# Tuning a minibinder against a MoaD/ThiS family protein

The binder covered a patch of strands, loops and a short helical stretch on a MoaD/ThiS family protein from a Candidatus Lokiarchaeota archaeon. That surface mixed hydrophobic and polar side chains and extended to the glycine-rich C-terminal tail.

Target sequence: MNIHTDPINSIRRLDMPKVRMKLLNMFRIDLGKKEVEYEGETMRDIISQFVEEHKDKIKPKLLDDGLLREENIILLNGRDIKYLDEYDTKVKEGDEIHLSIALGGG

Starting binder, 89 residues: SEEERERRRRRRQRLKLIEEIDEYIEDPEFKRKVRKLARRAFRLARKMSERSRQVIYVALKNMVKLAKYLSEEEREQELEIIEEVIEEQ

Predicted starting complex, target first:
Amino acid sequence: MNIHTDPINSIRRLDMPKVRMKLLNMFRIDLGKKEVEYEGETMRDIISQFVEEHKDKIKPKLLDDGLLREENIILLNGRDIKYLDEYDTKVKEGDEIHLSIALGGG
Amino acid sequence: SEEERERRRRRRQRLKLIEEIDEYIEDPEFKRKVRKLARRAFRLARKMSERSRQVIYVALKNMVKLAKYLSEEEREQELEIIEEVIEEQ
């Protein structure tokens, strides 16, 4: 007799936070998109997926080890993540991220 | 009070952005367009959340600081993007 009412095969991926990343400034121009969506638990999870998907359209000088250089502005619900836990910042279902470009030397 | 400090901070941000527009943008026509857009954006943002104000401020500030690297077409695209960002709030 099976006493376990919740089979181990239950879909667990549906519990991952889904967040929208809205692109500002040259990111919106260069990618030709207003927003993208990703699932993940931390800002690192979200930004690494973004970079992996779009690195051919992101100037190499904006990148740092699969993430964005700190000069780029990343807002989580309007707050700059440098005032949170940076890439270790946790995200929640329905959070909004805004991404703006850093000032590079050229 | 906290409300007075917040109002002064927003006024300071607005004044600083206007100064940066004059500093970073040399083309008179683009400068005029950006000044007009910035004033309109700040007026509309007064009725918005602090979250929305920050998003609009960041978008404006970065456009202004990047102006010298923008082509004429990219300048027009940035102006349109700021309008879109405002509407998205």

Binder helix 3 lay across the target's I73, L75, H98 and S100, while helix 4 followed the target from L24 to I29. Every mutation below was in the binder. Nothing was measured experimentally, so all structures and outcomes are computational predictions.

## Trial 1: R51E + N62S

In helix 3, R51 rested on target N77 and formed a salt bridge with target E96. N62 hydrogen-bonded to target S100 and the I101 backbone. Predicted target engagement improved over the start, making this the best design so far.

E51 gave up the bridge and lay against target N77 and G78, while S62 kept the hydrogen bonds. Serine may have done the same job with less bulk, but neither mutation was tested alone.

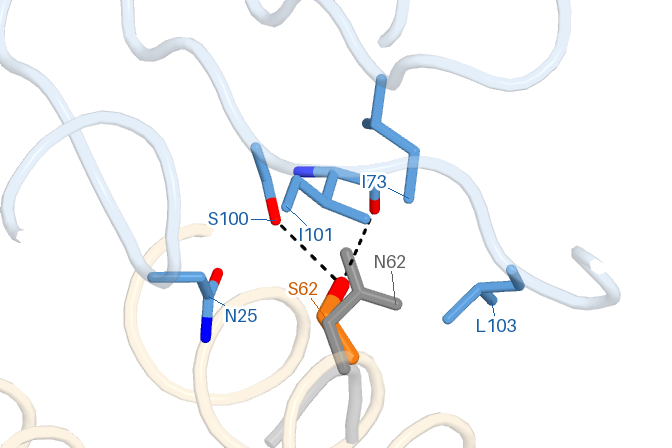
N62S near target N25, S100 and I101, with the old side chain gray, the new one orange and target residues blue. In every panel, a dashed line is a polar contact in that particular model; a bond that most other predictions lack is treated as absent in the text.

## Trial 2: E51Q + V85I

E51 lay against target N77 and G78, and V85 in helix 4 against target L24. This binder was predicted to stick about as well as the best design so far, which stayed in place.

Q51 added a hydrogen bond to target E96, and I85 still met target L24. Neither the new bond nor the extra methyl group brought an evident benefit.

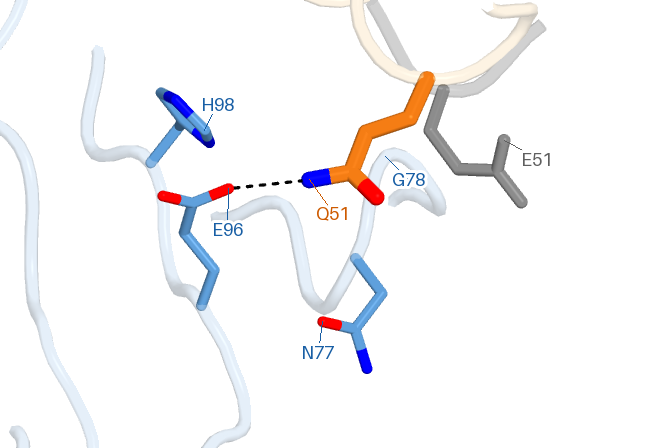
E51Q with target N77, G78 and E96.

## Trial 3: K65R + V85I

K65 in helix 3 only grazed target L103, and V85 contacted target L24. The computed annotation for the pair was affinity-reducing.

R65 made fuller contact with target L103, and I85 stayed on target L24. V85I had appeared in a neutral pair, so suspicion fell on the arginine, though the contacts did not explain the loss.

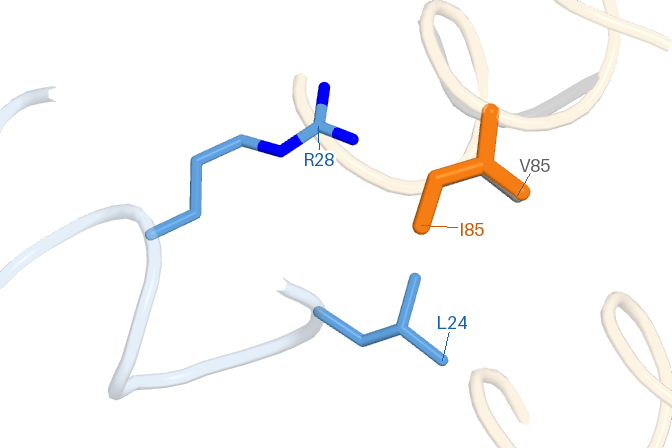
V85I with target L24 and R28.

## Trial 4: Y69S + V85W

Y69, at the end of helix 3, brushed target G105 and G106, while V85 sat on target L24. The predicted call was a large reduction in binding.

S69 made no lasting contact, W85 only skimmed target L24 and H98, and binder E88 lost its salt bridge to target R28. Tryptophan was perhaps too large for a spot that accepted valine and isoleucine, though losing the tyrosine could also have mattered.

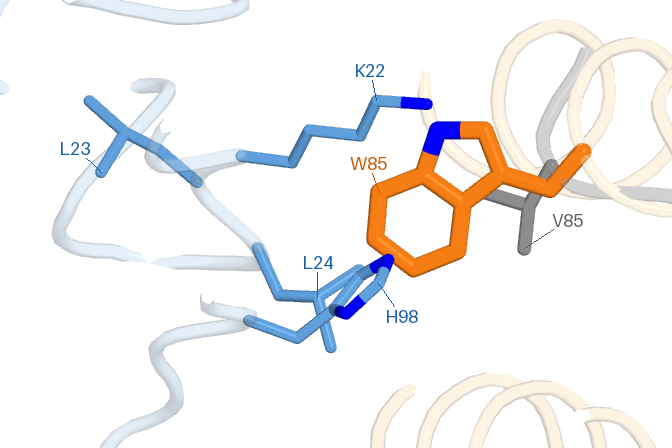
V85W near target L24 and H98, with the old binder laid onto the new pose.

## Trial 5: V58A + L66S + Q89H

In helix 3, V58 covered target I73 and L75, and L66 met target I101. The terminal Q89 lightly touched target H98. The modelled verdict was reduced binding.

A58 hardly reached its partners, S66 contacted target L103 instead, and H89 remained peripheral. Shrinking two hydrophobic side chains probably left the target's greasy surface less well covered.

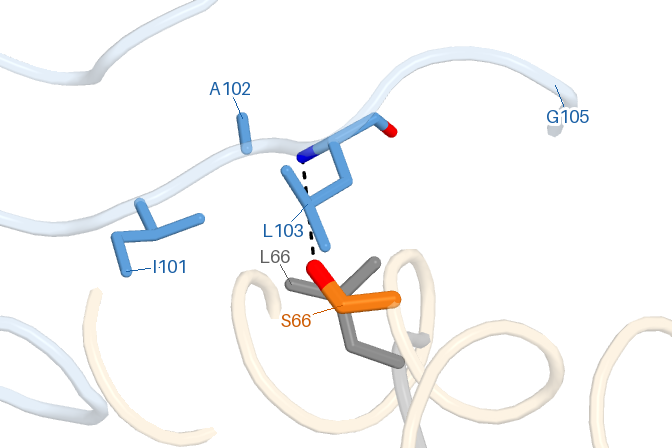
L66S with target I101 and L103.

## Trial 6: E51K + V58I + E78I

E51 touched target N77 and G78, and V58 touched target I73 and L75. E78 in helix 4 hydrogen-bonded to target N25 and leaned on target I29. Predicted engagement fell relative to the best design so far.

K51 restored the salt bridge to target E96, and I58 kept valine's partners. I78 touched target N25, but its hydrocarbon side chain could not hydrogen-bond, a plausible cost that the bridge did not offset.

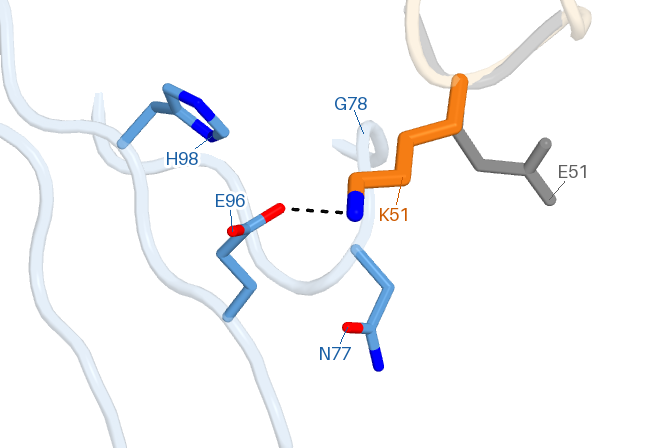
E51K with target N77, G78 and E96.

## Trial 7: I25V + Q54K + A59L

Binder I25 sat in a loop without steady target contact. In helix 3, Q54 grazed target L75 and G78, and the A59 backbone hydrogen-bonded to target N25. This binder was expected to stick far worse than the best design so far.

No reliable bound arrangement emerged, so there were no contacts to interpret. Leucine might have crowded target N25, but that remained a guess.

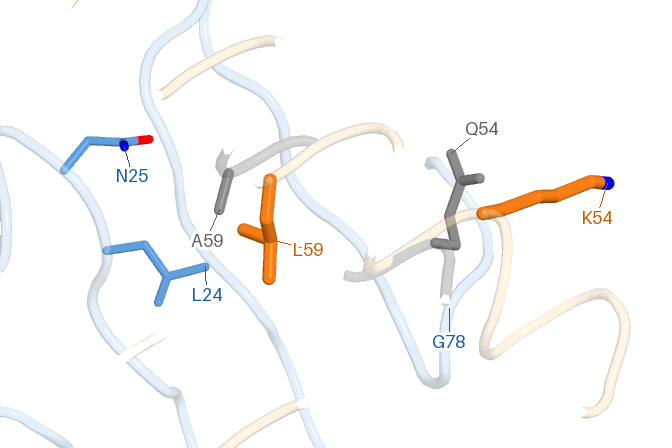
A59L and Q54K with target L24, N25 and G78.

## Trial 8: Q54N + K65N + E78P

Q54 and K65 made only light contacts, with target L75 and G78 and with target L103 respectively. E78 held target N25. The set was predicted to be strongly affinity-reducing.

N54 gained a hydrogen bond to the target G78 backbone, and N65 skimmed the tail. P78 lost touch with the target, and binder E74, V85 and E88 lost contacts too. Proline lacks a backbone NH and probably disturbed helix 4.

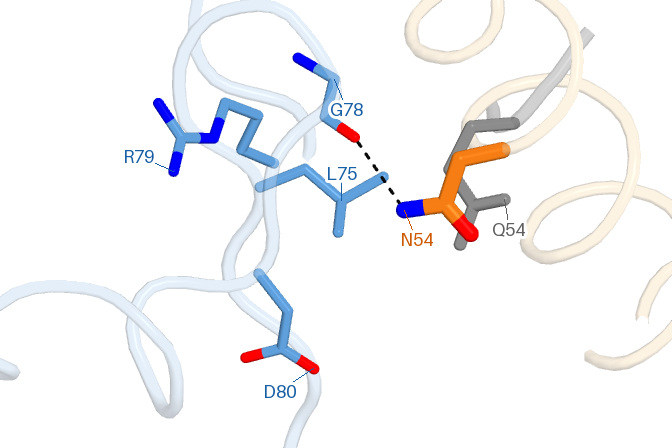
Q54N with target L75, G78 and R79.

## Trial 9: E51N + E88Q

E51 lay on target N77 and G78, while E88, near the end of helix 4, paired with target R28. The computed call was much weaker binding.

N51 hydrogen-bonded to the target N77 backbone, and Q88 turned to target K22. Binder A59 and E78 both lost their hydrogen bonds to target N25. Removing the charge at 88 may have loosened an anchor for helix 4.

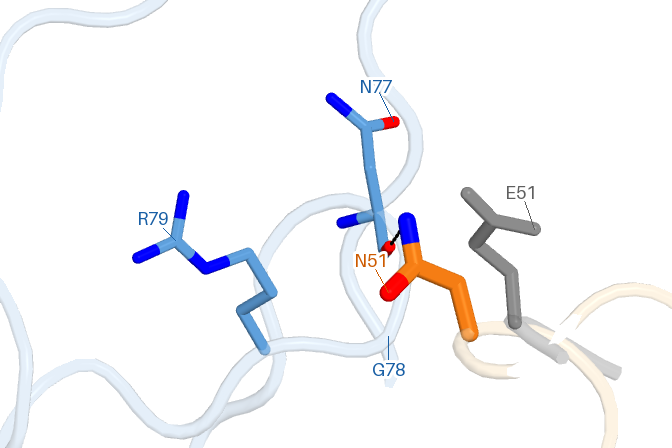
E51N with target N77, G78 and R79.

## Trial 10: Y69T + E78M

Y69 brushed the target's last glycines, and E78 engaged target N25 and I29. The predicted verdict was weaker binding.

T69 had no steady partner, and M78 touched target N25 without a hydrogen bond. That residue bonded to binder S62 instead and lost its link to binder A59. Methionine's similar length apparently could not replace glutamate's polar tip, although Y69T may have contributed.

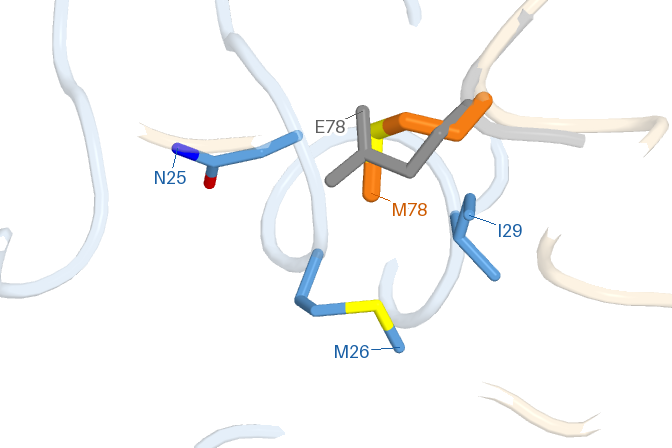
E78M with target N25, M26 and I29.

## Trial 11: A59T + K61E + M63Q

All three positions lay in helix 3. A59 bonded through its backbone to target N25, M63 grazed the same residue, and K61 had no steady partner. Modelled engagement dropped sharply.

T59 only brushed target L24 and N25, without the backbone bond. Q63 still grazed target N25, and E61 found no partner. The lost bond may have mattered, but its cause could not be pinned on one mutation.

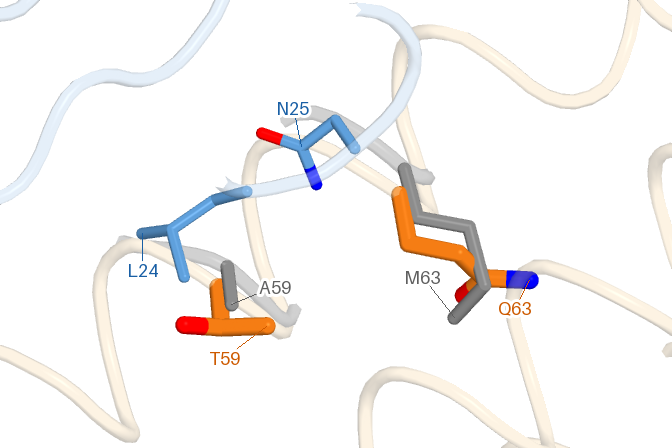
A59T and M63Q with target L24 and N25.

## Trial 12: E78A + I81E

In helix 4, E78 held target N25, and I81 rested against target R28 and I29. The resulting binder was predicted to stick much worse than the best design so far.

The binder shifted, and A78 lost contact. E81 reached target L24, R28 and the N25 backbone, but both it and binder Q77 left target I29. Moving the carboxylate one turn along the helix seemingly replaced neither the original hydrogen bond nor the hydrophobic cover.

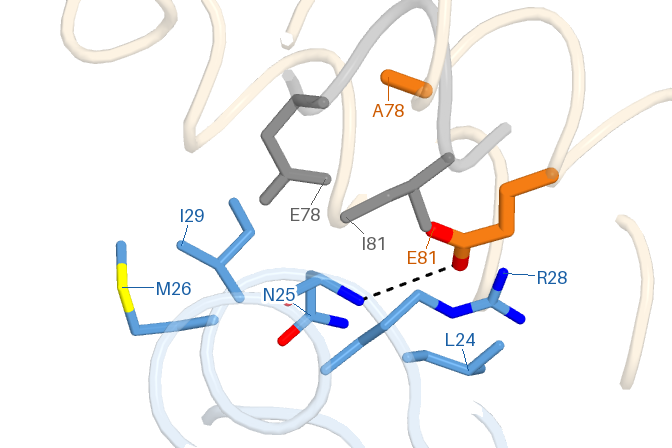
I81E and E78A with target N25, R28 and I29.

## Trial 13: E51Q + A59K

E51 contacted target N77 and G78, and A59 sat close against target N25. The computed annotation was severely affinity-reducing.

The complex could not be modelled with confidence. Since E51Q had been tolerated in trial 2, lysine was the likelier cause, suggesting with trial 7 that position 59 had little room for long side chains.

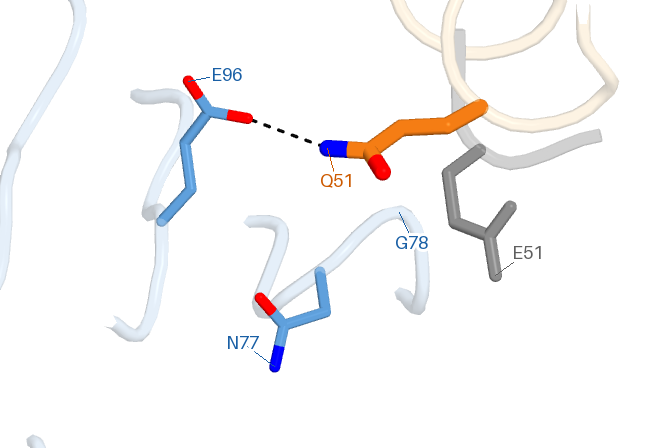
E51Q with target N77, G78 and E96.

## Trial 14: Q54M + K61Q + E88L

Q54 skimmed target L75 and G78, K61 had no regular contact, and E88 formed its salt bridge with target R28. The predicted call was a major loss of binding.

The binder adopted a different pose, with L88 on target G78, Q61 grazing the tail and M54 out of contact. As in trial 9, removing the acid may have freed helix 4 from target R28.

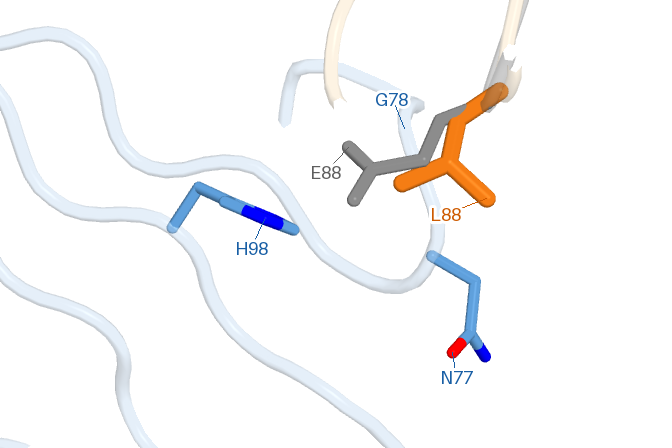
E88L near target N77, G78 and H98, with the old binder laid onto the new pose.

## Trial 15: A59T + L66Y + E74Q

A59 bonded to target N25, L66 touched target I101, and E74 in helix 4 lay on target M26. The modelled verdict was improved binding, and this became the best design so far.

T59 kept the backbone bond, so threonine could fit here despite trial 11. Y66 spanned target I101 and L103, while Q74 kept target M26 and added target G104 and a hydrogen bond to the G105 backbone. Binder Y69 settled onto target L103, and binder E78 gained a bond to the target M26 backbone. A fuller grip on the tail probably helped, though no mutation was isolated.

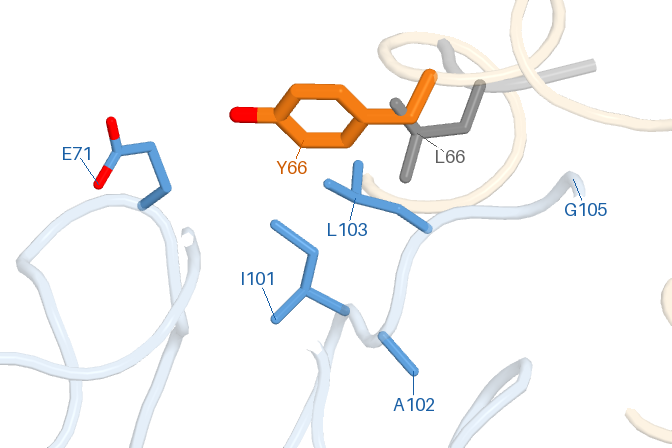
L66Y with target I101, L103 and G105.

## Trial 16: V55L + Y66G + E78I

V55 in helix 3 touched target L24 and H98, Y66 covered target I101 and L103, and E78 bonded to target N25 and M26. Predicted engagement fell far below the best design so far.

L55 kept only target H98, G66 lost contact, and I78 made no hydrogen bonds. Glycine probably both uncovered the hydrophobic tail residues and destabilized helix 3, compounding the loss at 78.

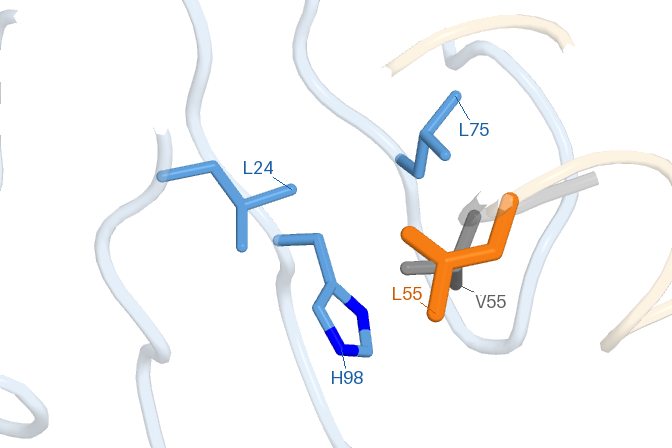
V55L with target L24, L75 and H98.

## Trial 17: I81L + E88D

I81 nestled among target N25, R28 and I29, and E88 paired with target R28. This binder was expected to hold on far less well than the best design so far.

The pose moved. L81 kept only target R28, D88 paired with target K22 instead, and binder T59 lost its backbone bond. Both swaps preserved chemistry, so side-chain shape and reach likely mattered.

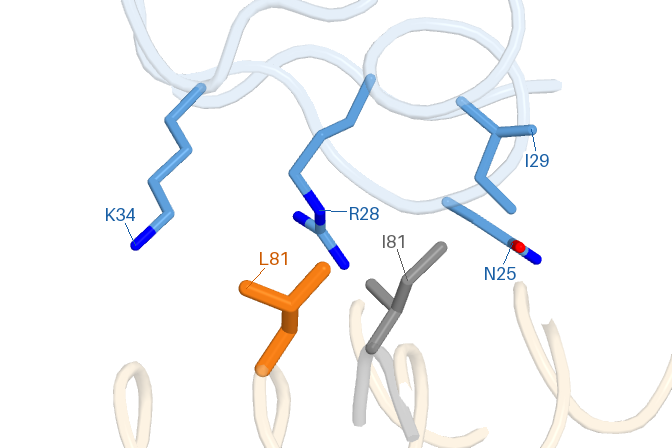
I81L with target N25, R28 and I29.

## Trial 18: M63S + Y69M

M63 grazed target N25. Y69 lay on target L103 and shared a backbone-to-backbone hydrogen bond with target G105. The pair was computed to be strongly affinity-reducing.

S63 still grazed target N25, but M69 lost contact, the binder slid, and binder Y66 left target L103. The ring at 69 may have helped position the tail, although M63S could also have altered the binder's own packing.

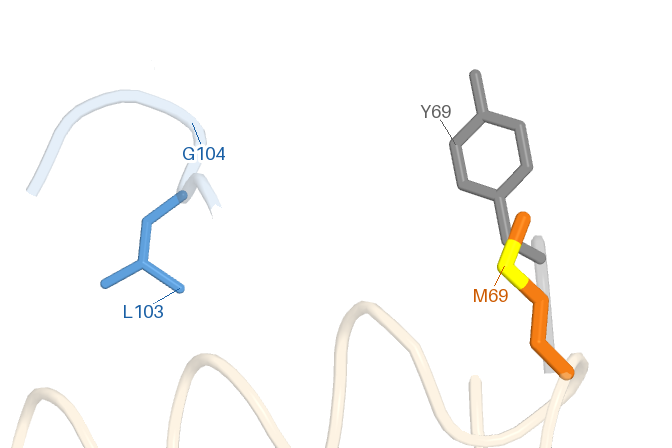
Y69M with target L103 and G104.

## Trial 19: F30Y + Q74E + E78N

Binder F30 in helix 2 had no steady target contact. Q74 engaged target M26, G104 and G105, and E78 bonded to target N25 and M26. The predicted call was reduced binding.

Y30 stayed off the interface. E74 lost the tail and sat near target D30, where like charges probably repelled. The shorter N78 kept a bond to target N25 but no longer reached target M26.

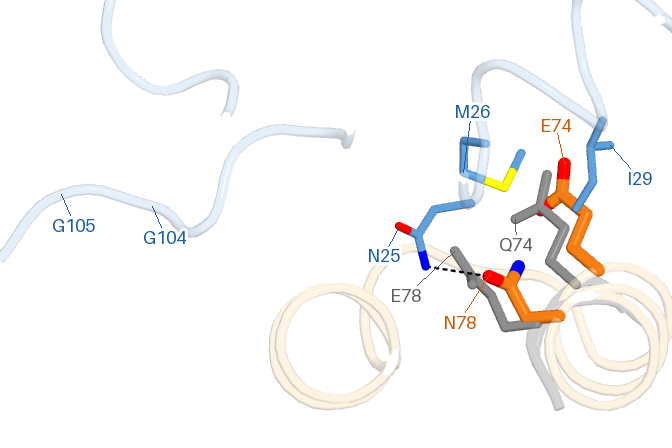
Q74E and E78N with target N25, M26, G104 and G105.

## What this target wanted from a binder

The overall best came from trial 15 and carried R51E + A59T + N62S + L66Y + E74Q. Its interface was confidently modelled, and it was predicted to bind better than the start.

Final binder: SEEERERRRRRRQRLKLIEEIDEYIEDPEFKRKVRKLARRAFRLARKMSEESRQVIYVTLKSMVKYAKYLSEEQREQELEIIEEVIEEQ

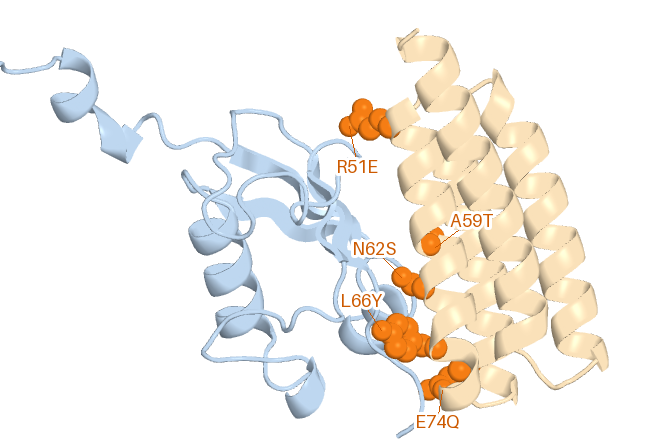
The whole final complex, with the target pale blue, the binder pale orange and side chains that differ from the start as orange spheres.

Because mutations came in groups, the preferences at single positions were inferences. Around target N25, the predictions favored glutamate at binder 78 and a compact alanine or threonine at 59, whose backbone supplied another hydrogen bond. They also favored a full-length glutamate at binder 88 facing target R28, supported by binder E84. Every trial replacing E78 or E88 did worse.

Hydrophobic contact was best supplied by binder V55 on target L24 and H98, V58 on target I73 and L75, I81 by target I29, and valine or perhaps isoleucine at 85 on target L24. Binder S62 served as a small polar partner for target S100. Along the target's tail, the predictions favored tyrosines at binder 66 and 69 and a neutral glutamine at 74.

They disfavored long side chains at binder 59, tiny ones at 66, tryptophan at 85, proline within helix 4 and an acid near target D30. At the edge, binder 51 accepted glutamate or glutamine, and a salt bridge to target E96 appeared dispensable.